Biochemist: The target is late control gene D protein (GPD): MSIAPAVVEIFWYRGTLLKDVTRFEDIDYSAATFDLQVRNYPDEATPLLTLGNAASNAQGVSCSTVTETIDGIEHTHSDVQIRLNETTGEAIRKSAPVGGDIELVFALDITGGGHEKTRRMRGKLILKAGEAL

The starting minibinder is: SYLVRLPGFQGEPPAEYELRELEVDPERNEVFLVVVDEEGDTYHVILRFDRRGRVVSMTIHEQRR

Co-folded model of the target and the binder:
């Protein structure tokens, strides 16, 4: 039985490096393969972006594990980071036809390292218009 | 000024920051923060919580220096 993806909206403000870290409880993704695809709309033939495994200080998807003990039982969780460089956001904004927010869709698939391919996150990536923050 | 302790990013320990702004969105179970670290760098942070009040995700926008 697969886990349904987390449905989220990620806001990306102009002029910033984006880091979005999500904790997946009781699962070890340290050896997994990540596939982040970003599209302008669902079912677009060619994704706007495709990103895979990267170092935690580089654009892409990275993972570290977190261990906690609850009632004497050790639990291992996976903190999965999506990192998008400022320059990537600027490039998307320059190719957009009109000002205002840019609503993209994304999906994160995780596989390998003993795991069946599973879509663990999906939703909107919203590039916020307006003043820099 | 108020100090807040935020969870660390991948591999980093939790750290304290100077809180500049706080906005709560109870409909989305989110808290938006503007914080400053010891080096004076500003971060915009969105925390998402589950129904038990645990942080389940953190989105961070690192401001250009």
């Amino acid at each position: 039985m697969s886990i349904a993806p987390a449905v989220v909206e990620i806001f990306w403000y102009r002029g910033t490096l984006l880091k979005d870290v999500t904790r997946f409880e009781d699962i070890d993704y340290s050896a997994a393969t990540f596939d982040l695809q970003v599209r302008n709309y669902p079912d677009e033939a060619t994704p706007l972006l495709t990103l895979g495994n990267a170092a935690s200080n580089a654009q892409g998807v990275s993972c570290s594990t977190v261990t906690e003990t609850i009632d004497g039982i050790e639990h291992t969780h996976s903190d999965v980071q999506i990192r998008l460089n400022e320059t990537t956001g600027e490039a998307i904004r320059k190719s957009a036809p009109v000002g205002g927010d840019i609503e993209l869709v994304f999906a994160l698939d995780i596989t390998g390292g003993g795991h069946e391919k599973t879509r663990r996150m999906r939703g909107k990536l919203i590039l916020k218009a307006g003043e820099a923050l | 000024s108020y100090l807040v302790r935020l969870p660390g990013f991948q591999g980093e320990p939790p750290a304290e920051y100077e809180l500049r702004e706080l906005e709560v969105d109870p409909e989305r179970n989110e808290v938006f923060l503007v914080v400053v670290d010891e080096e004076g760098d500003t971060y915009h942070v969105i925390l998402r919580f589950d129904r038990r009040g645990r942080v389940v995700s953190m989105t961070i926008h690192e401001q250009r220096r």

Structural biologist: All the structures and outcomes we discuss are computed predictions, not measurements.

Biochemist: What happens with I60L+Q63R in the binder?

Structural biologist: Ile60 pairs backbones with target Lys19 and packs against it, while Gln63 grazes target Thr16. The design ranks worse. The model cannot place it reliably, so no contacts explain why. The start remains our baseline, replaced only when a design outranks it.

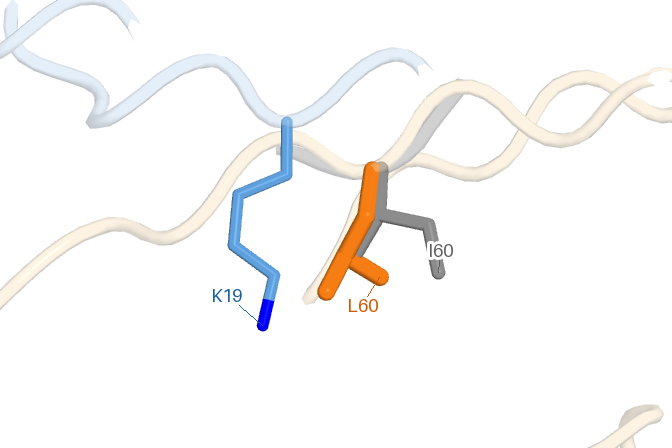
I60L beside target Lys19, with the old side chain gray, the new one orange and target residues blue. Throughout, dashed lines are the polar contacts of just the one model drawn; a bond that most other predictions lack is treated as absent in the text.

Biochemist: And H61N+Q63L?

Structural biologist: His61 hydrogen-bonds to the target's Phe11 backbone and touches Trp12, Tyr13, Thr16 and Leu18. The pair is expected to help and becomes the baseline. Asn61 adds hydrogen bonds to the target's Tyr13 backbone and Thr16, and Leu63 rests against that threonine. Either could contribute.

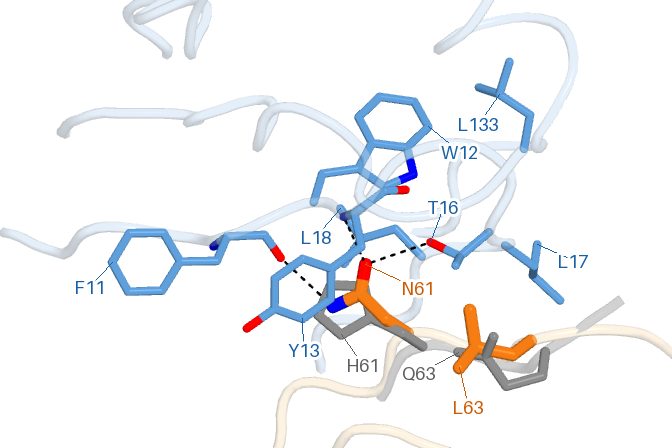
H61N+Q63L near target Phe11, Tyr13 and Thr16.

Biochemist: What about R48Y?

Structural biologist: Arg48 bonds to the target's Glu9 backbone and forms a salt bridge with Asp20. Tyrosine scores below the baseline. It keeps the hydrogen bond, so losing the charge pair is the likely cost.

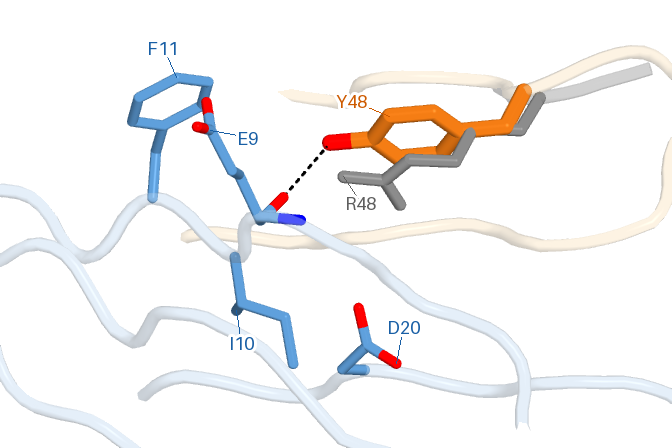
R48Y near target Glu9 and Asp20.

Biochemist: How does Q10F fare?

Structural biologist: Gln10, in a loop, touches target Val21 and Gln81 and bonds to the Asp79 backbone. The mutation is expected to enhance affinity and is kept. Phe10 also reaches target Ser56, Ser62, Cys63 and Ser64, suggesting that a broad ring covers this patch better.

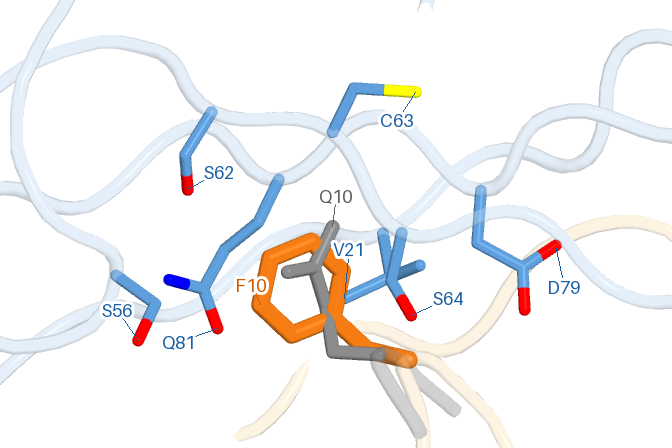
Q10F near target Val21, Cys63 and Gln81.

Biochemist: And F32R+S57A?

Structural biologist: Phe32 skims target Tyr13, and Ser57 lies against target Thr22. This design ranks better, and both mutations carry forward. Neither new residue makes much contact, leaving the reason unclear, although binder Thr42 and His44 now reach target Leu133, and His44 bonds to target Tyr13.

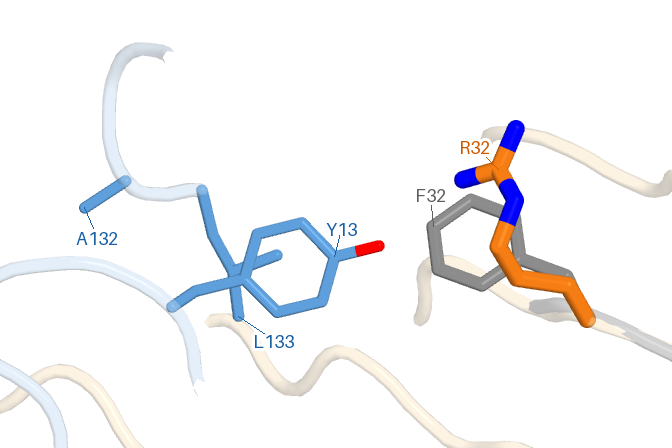
F32R near target Tyr13 and Leu133.

Biochemist: What does N61Q do?

Structural biologist: Asn61 hydrogen-bonds to target Phe11, Tyr13 and Thr16. With glutamine, the design is less likely to bind, by the model. Those bonds survive, but others weaken or vanish, including the packing of binder Glu62 on target Leu17. The longer side chain may shift its neighbors.

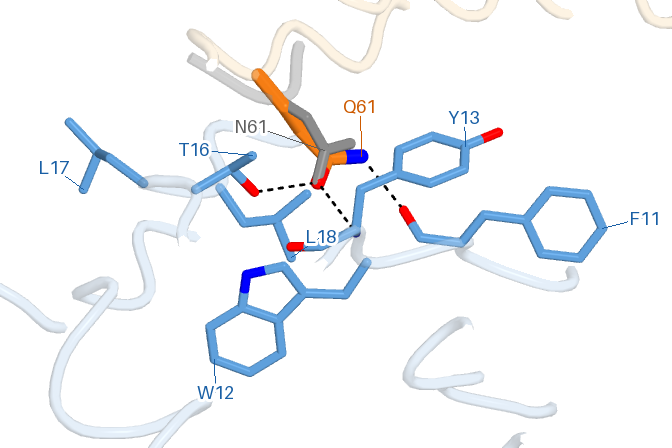
N61Q near target Phe11, Tyr13 and Thr16.

Biochemist: And A57L+L63A?

Structural biologist: Ala57 brushes target Val21 and Thr22, while Leu63 contacts target Thr16 and Ala132. The combination is expected to hurt. Leu57 reaches target Val8, and Ala63 touches target Leu133 instead. Losing leucine's packing at 63 may matter, but the effects cannot be separated.

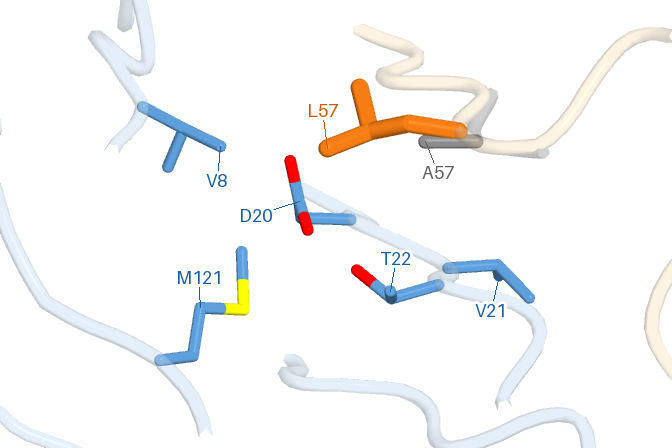
A57L near target Val8 and Thr22.

Biochemist: What about R52D+N61A?

Structural biologist: Arg52 has no stable target partner, whereas Asn61 holds its hydrogen-bond network. The design ranks far worse. Asp52 makes no lasting contact, Ala61 only grazes target Tyr13, and binder Glu62 loses its backbone pairing with target Leu17. Removing the amide is the likelier cause.

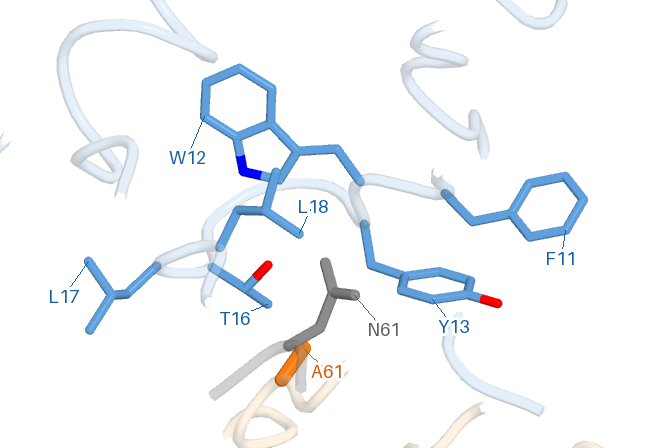
N61A near target Tyr13, Thr16 and Leu17.

Biochemist: How about F9Q+F10H?

Structural biologist: Phe9 lies against target Val21 and Arg23, next to the patch Phe10 covers. These mutations are expected to reduce affinity sharply. Gln9 loses target Arg23, and His10 bonds to target Ser62 but leaves Val21 and Asp79. The more polar loop probably packs less well.

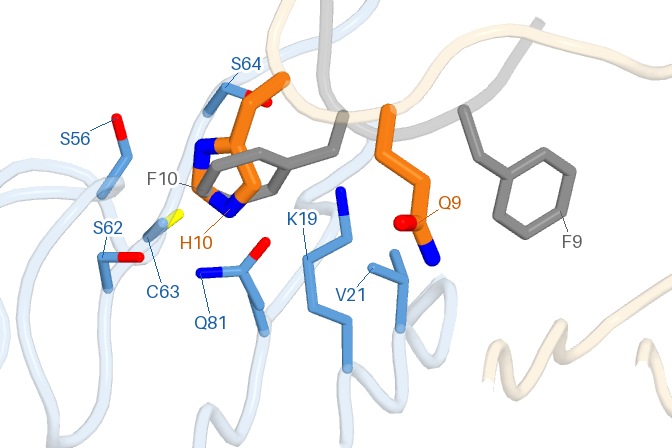
F9Q+F10H near target Val21, Ser62 and Gln81.

Biochemist: And M58W+N61E?

Structural biologist: Met58 pairs backbones with target Val21, and Asn61 bonds to the target's Phe11 and Tyr13 backbones. The design scores far below the baseline, with no dependable bound structure. Added bulk or a charge near backbone carbonyls could be responsible, but that is conjecture.

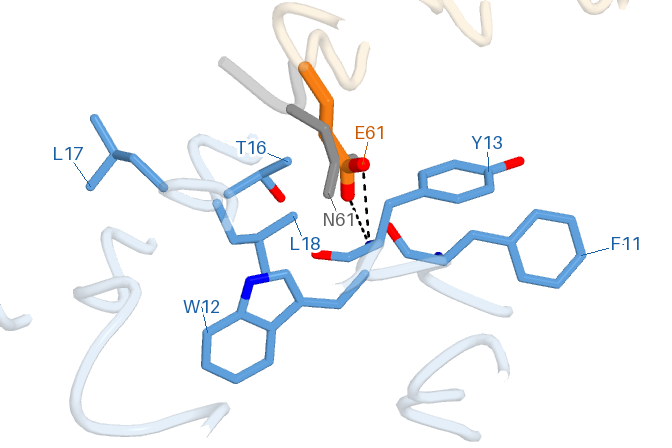
N61E with target Phe11, Tyr13 and Thr16.

Biochemist: What happens with F10Q?

Structural biologist: Phe10 spans the target patch around Cys63 and Gln81. Restoring glutamine makes the design much less likely to bind, by the model. Gln10 bonds to target Asp79 but abandons Ser56 and Ser62 through Ser64, again suggesting that coverage matters here.

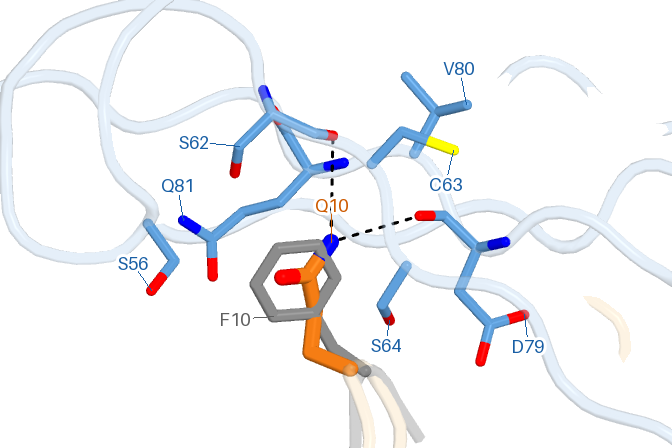
F10Q near target Ser62, Asp79 and Gln81.

Biochemist: And T59Q+L63V?

Structural biologist: Thr59 hydrogen-bonds to target Asp20, and Leu63 touches target Thr16 and Ala132. This pair ranks worse. Gln59 bonds instead to the target's Glu9 and Phe11 backbones, while Val63 moves to target Leu133. Either exchange of partners could be unfavorable.

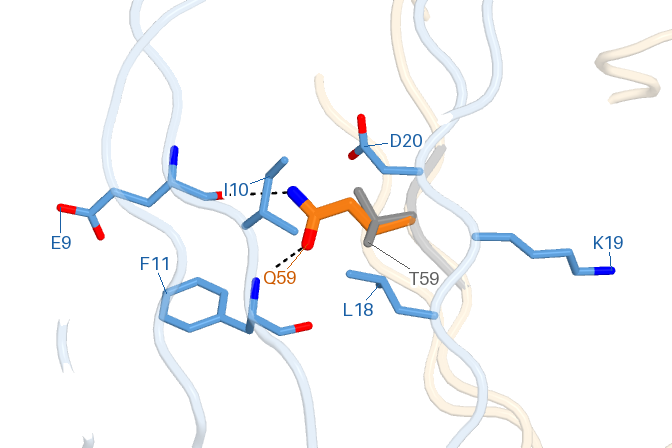
T59Q near target Glu9, Phe11 and Asp20.

Biochemist: What about A57R+L63R?

Structural biologist: Ala57 hardly engages the target, and Leu63 leans on target Thr16. The design ranks about level, so the baseline stays. Arg57 forms a salt bridge with target Asp20, and Arg63 bonds to the target's Arg14 backbone. Losses elsewhere, including binder Arg28's bridge to target Glu9, may offset these gains.

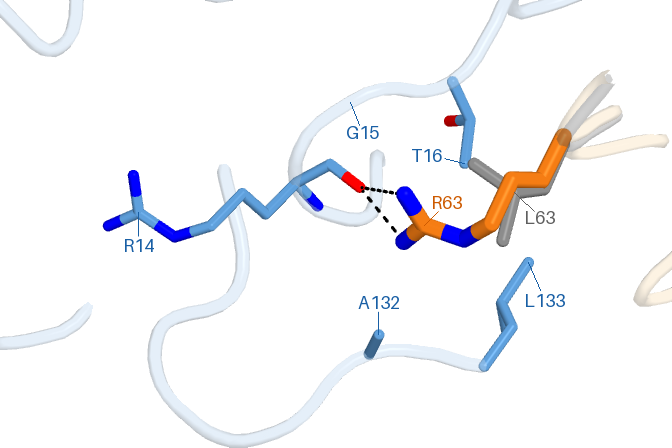
L63R near target Arg14 and Thr16.

Biochemist: How does I46T+I60V fare?

Structural biologist: Ile46 touches target Phe11, and Ile60 pairs with target Lys19. The design scores above the baseline and replaces it. Thr46 loses its contact, Val60 keeps the backbone bond, and binder Arg64 gains a salt bridge to target Glu86. The mutated residues' own contacts do not explain the gain.

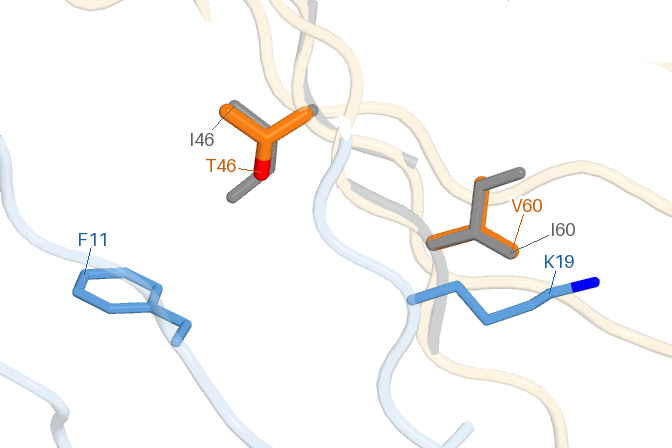
I46T+I60V with target Phe11 and Lys19.

Biochemist: And F9K+N61D?

Structural biologist: Phe9 contacts target Val21 and Arg23, while Asn61 bonds to target Phe11, Tyr13 and Thr16. The mutations are expected to hurt badly, and the model finds no convincing placement. Aspartate cannot donate hydrogen bonds as asparagine does, which may matter, as may losing the ring at 9.

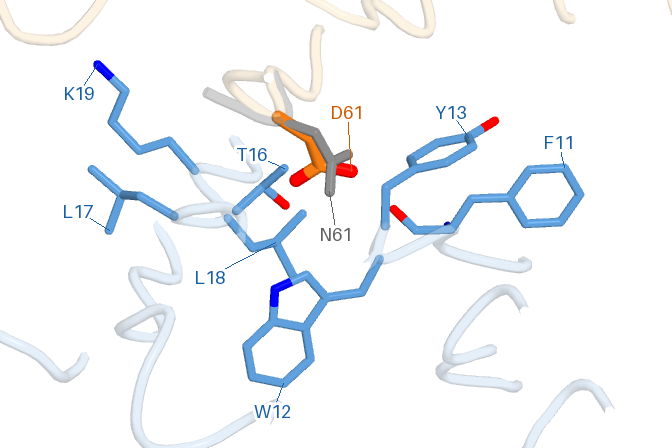
N61D laid onto the earlier design's pose, near target Phe11, Tyr13 and Thr16.

Biochemist: What does F9Y+R64M do?

Structural biologist: Phe9 still touches target Val21 and Arg23, and Arg64 pairs with target Glu86. The design is more likely to bind, by the model, and becomes the baseline. Tyr9 contacts target Val21 and Asp79, and Met64 lies against target Leu17 and Glu86. New packing at either site may outweigh the lost salt bridge.

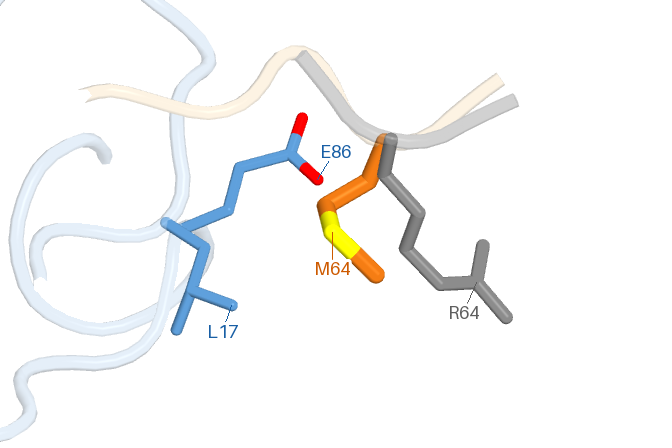
R64M near target Leu17 and Glu86.

Biochemist: And F10Y+R52G?

Structural biologist: Phe10 covers its usual patch, and Arg52 now forms a salt bridge with target Glu25. This design ranks far worse. Tyr10 keeps the packing and adds hydrogen bonds to target Ser62 and Cys63, but Gly52 loses the bridge and binder Tyr9 leaves target Asp79. Burying a hydroxyl, removing a charge or loosening the loop could each contribute.

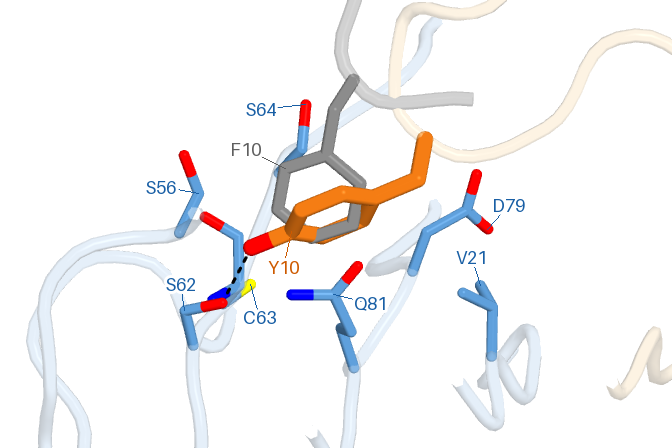
F10Y near target Ser62, Cys63 and Asp79.

Biochemist: Which design is best overall?

Structural biologist: The one carrying F9Y+Q10F+F32R+I46T+S57A+I60V+H61N+Q63L+R64M ranks far better than the start, with a confidently predicted interface. Its sequence is: SYLVRLPGYFGEPPAEYELRELEVDPERNEVRLVVVDEEGDTYHVTLRFDRRGRVVAMTVNELMR

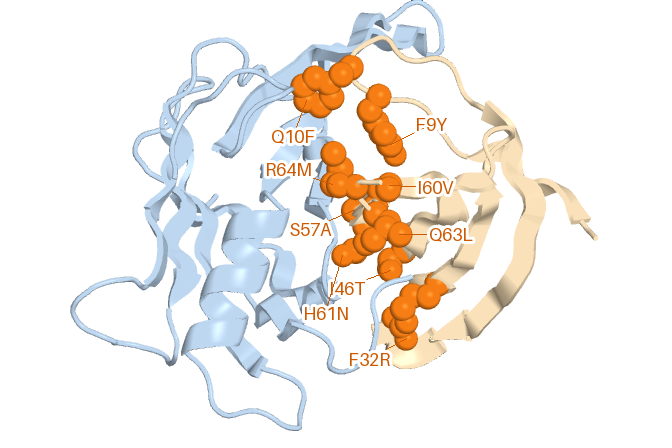
The final complex, with the target pale blue, the binder pale orange and side chains that differ from the start as orange spheres.

Biochemist: So what does this target want from a binder?

Structural biologist: The predictions favor a strand that pairs with the target's own: binder residues 56, 58, 60 and 62 make backbone bonds to target Arg23, Val21, Lys19 and Leu17. Single mutations support three binder side chains: phenylalanine at 10 for broad packing, asparagine at 61 for short-reach hydrogen bonds, and arginine over tyrosine at 48, near acidic target residues.

Paired mutations give weaker support to an aromatic residue at 9, threonine at 59, leucine at 63 and methionine at 64. The predictions disfavor more polar replacements at 10, and every design that lengthens, truncates or charges Asn61, though several of those carry a second mutation. Extra hydrogen bonds or salt bridges alone do not ensure a better ranking, especially when existing contacts give way.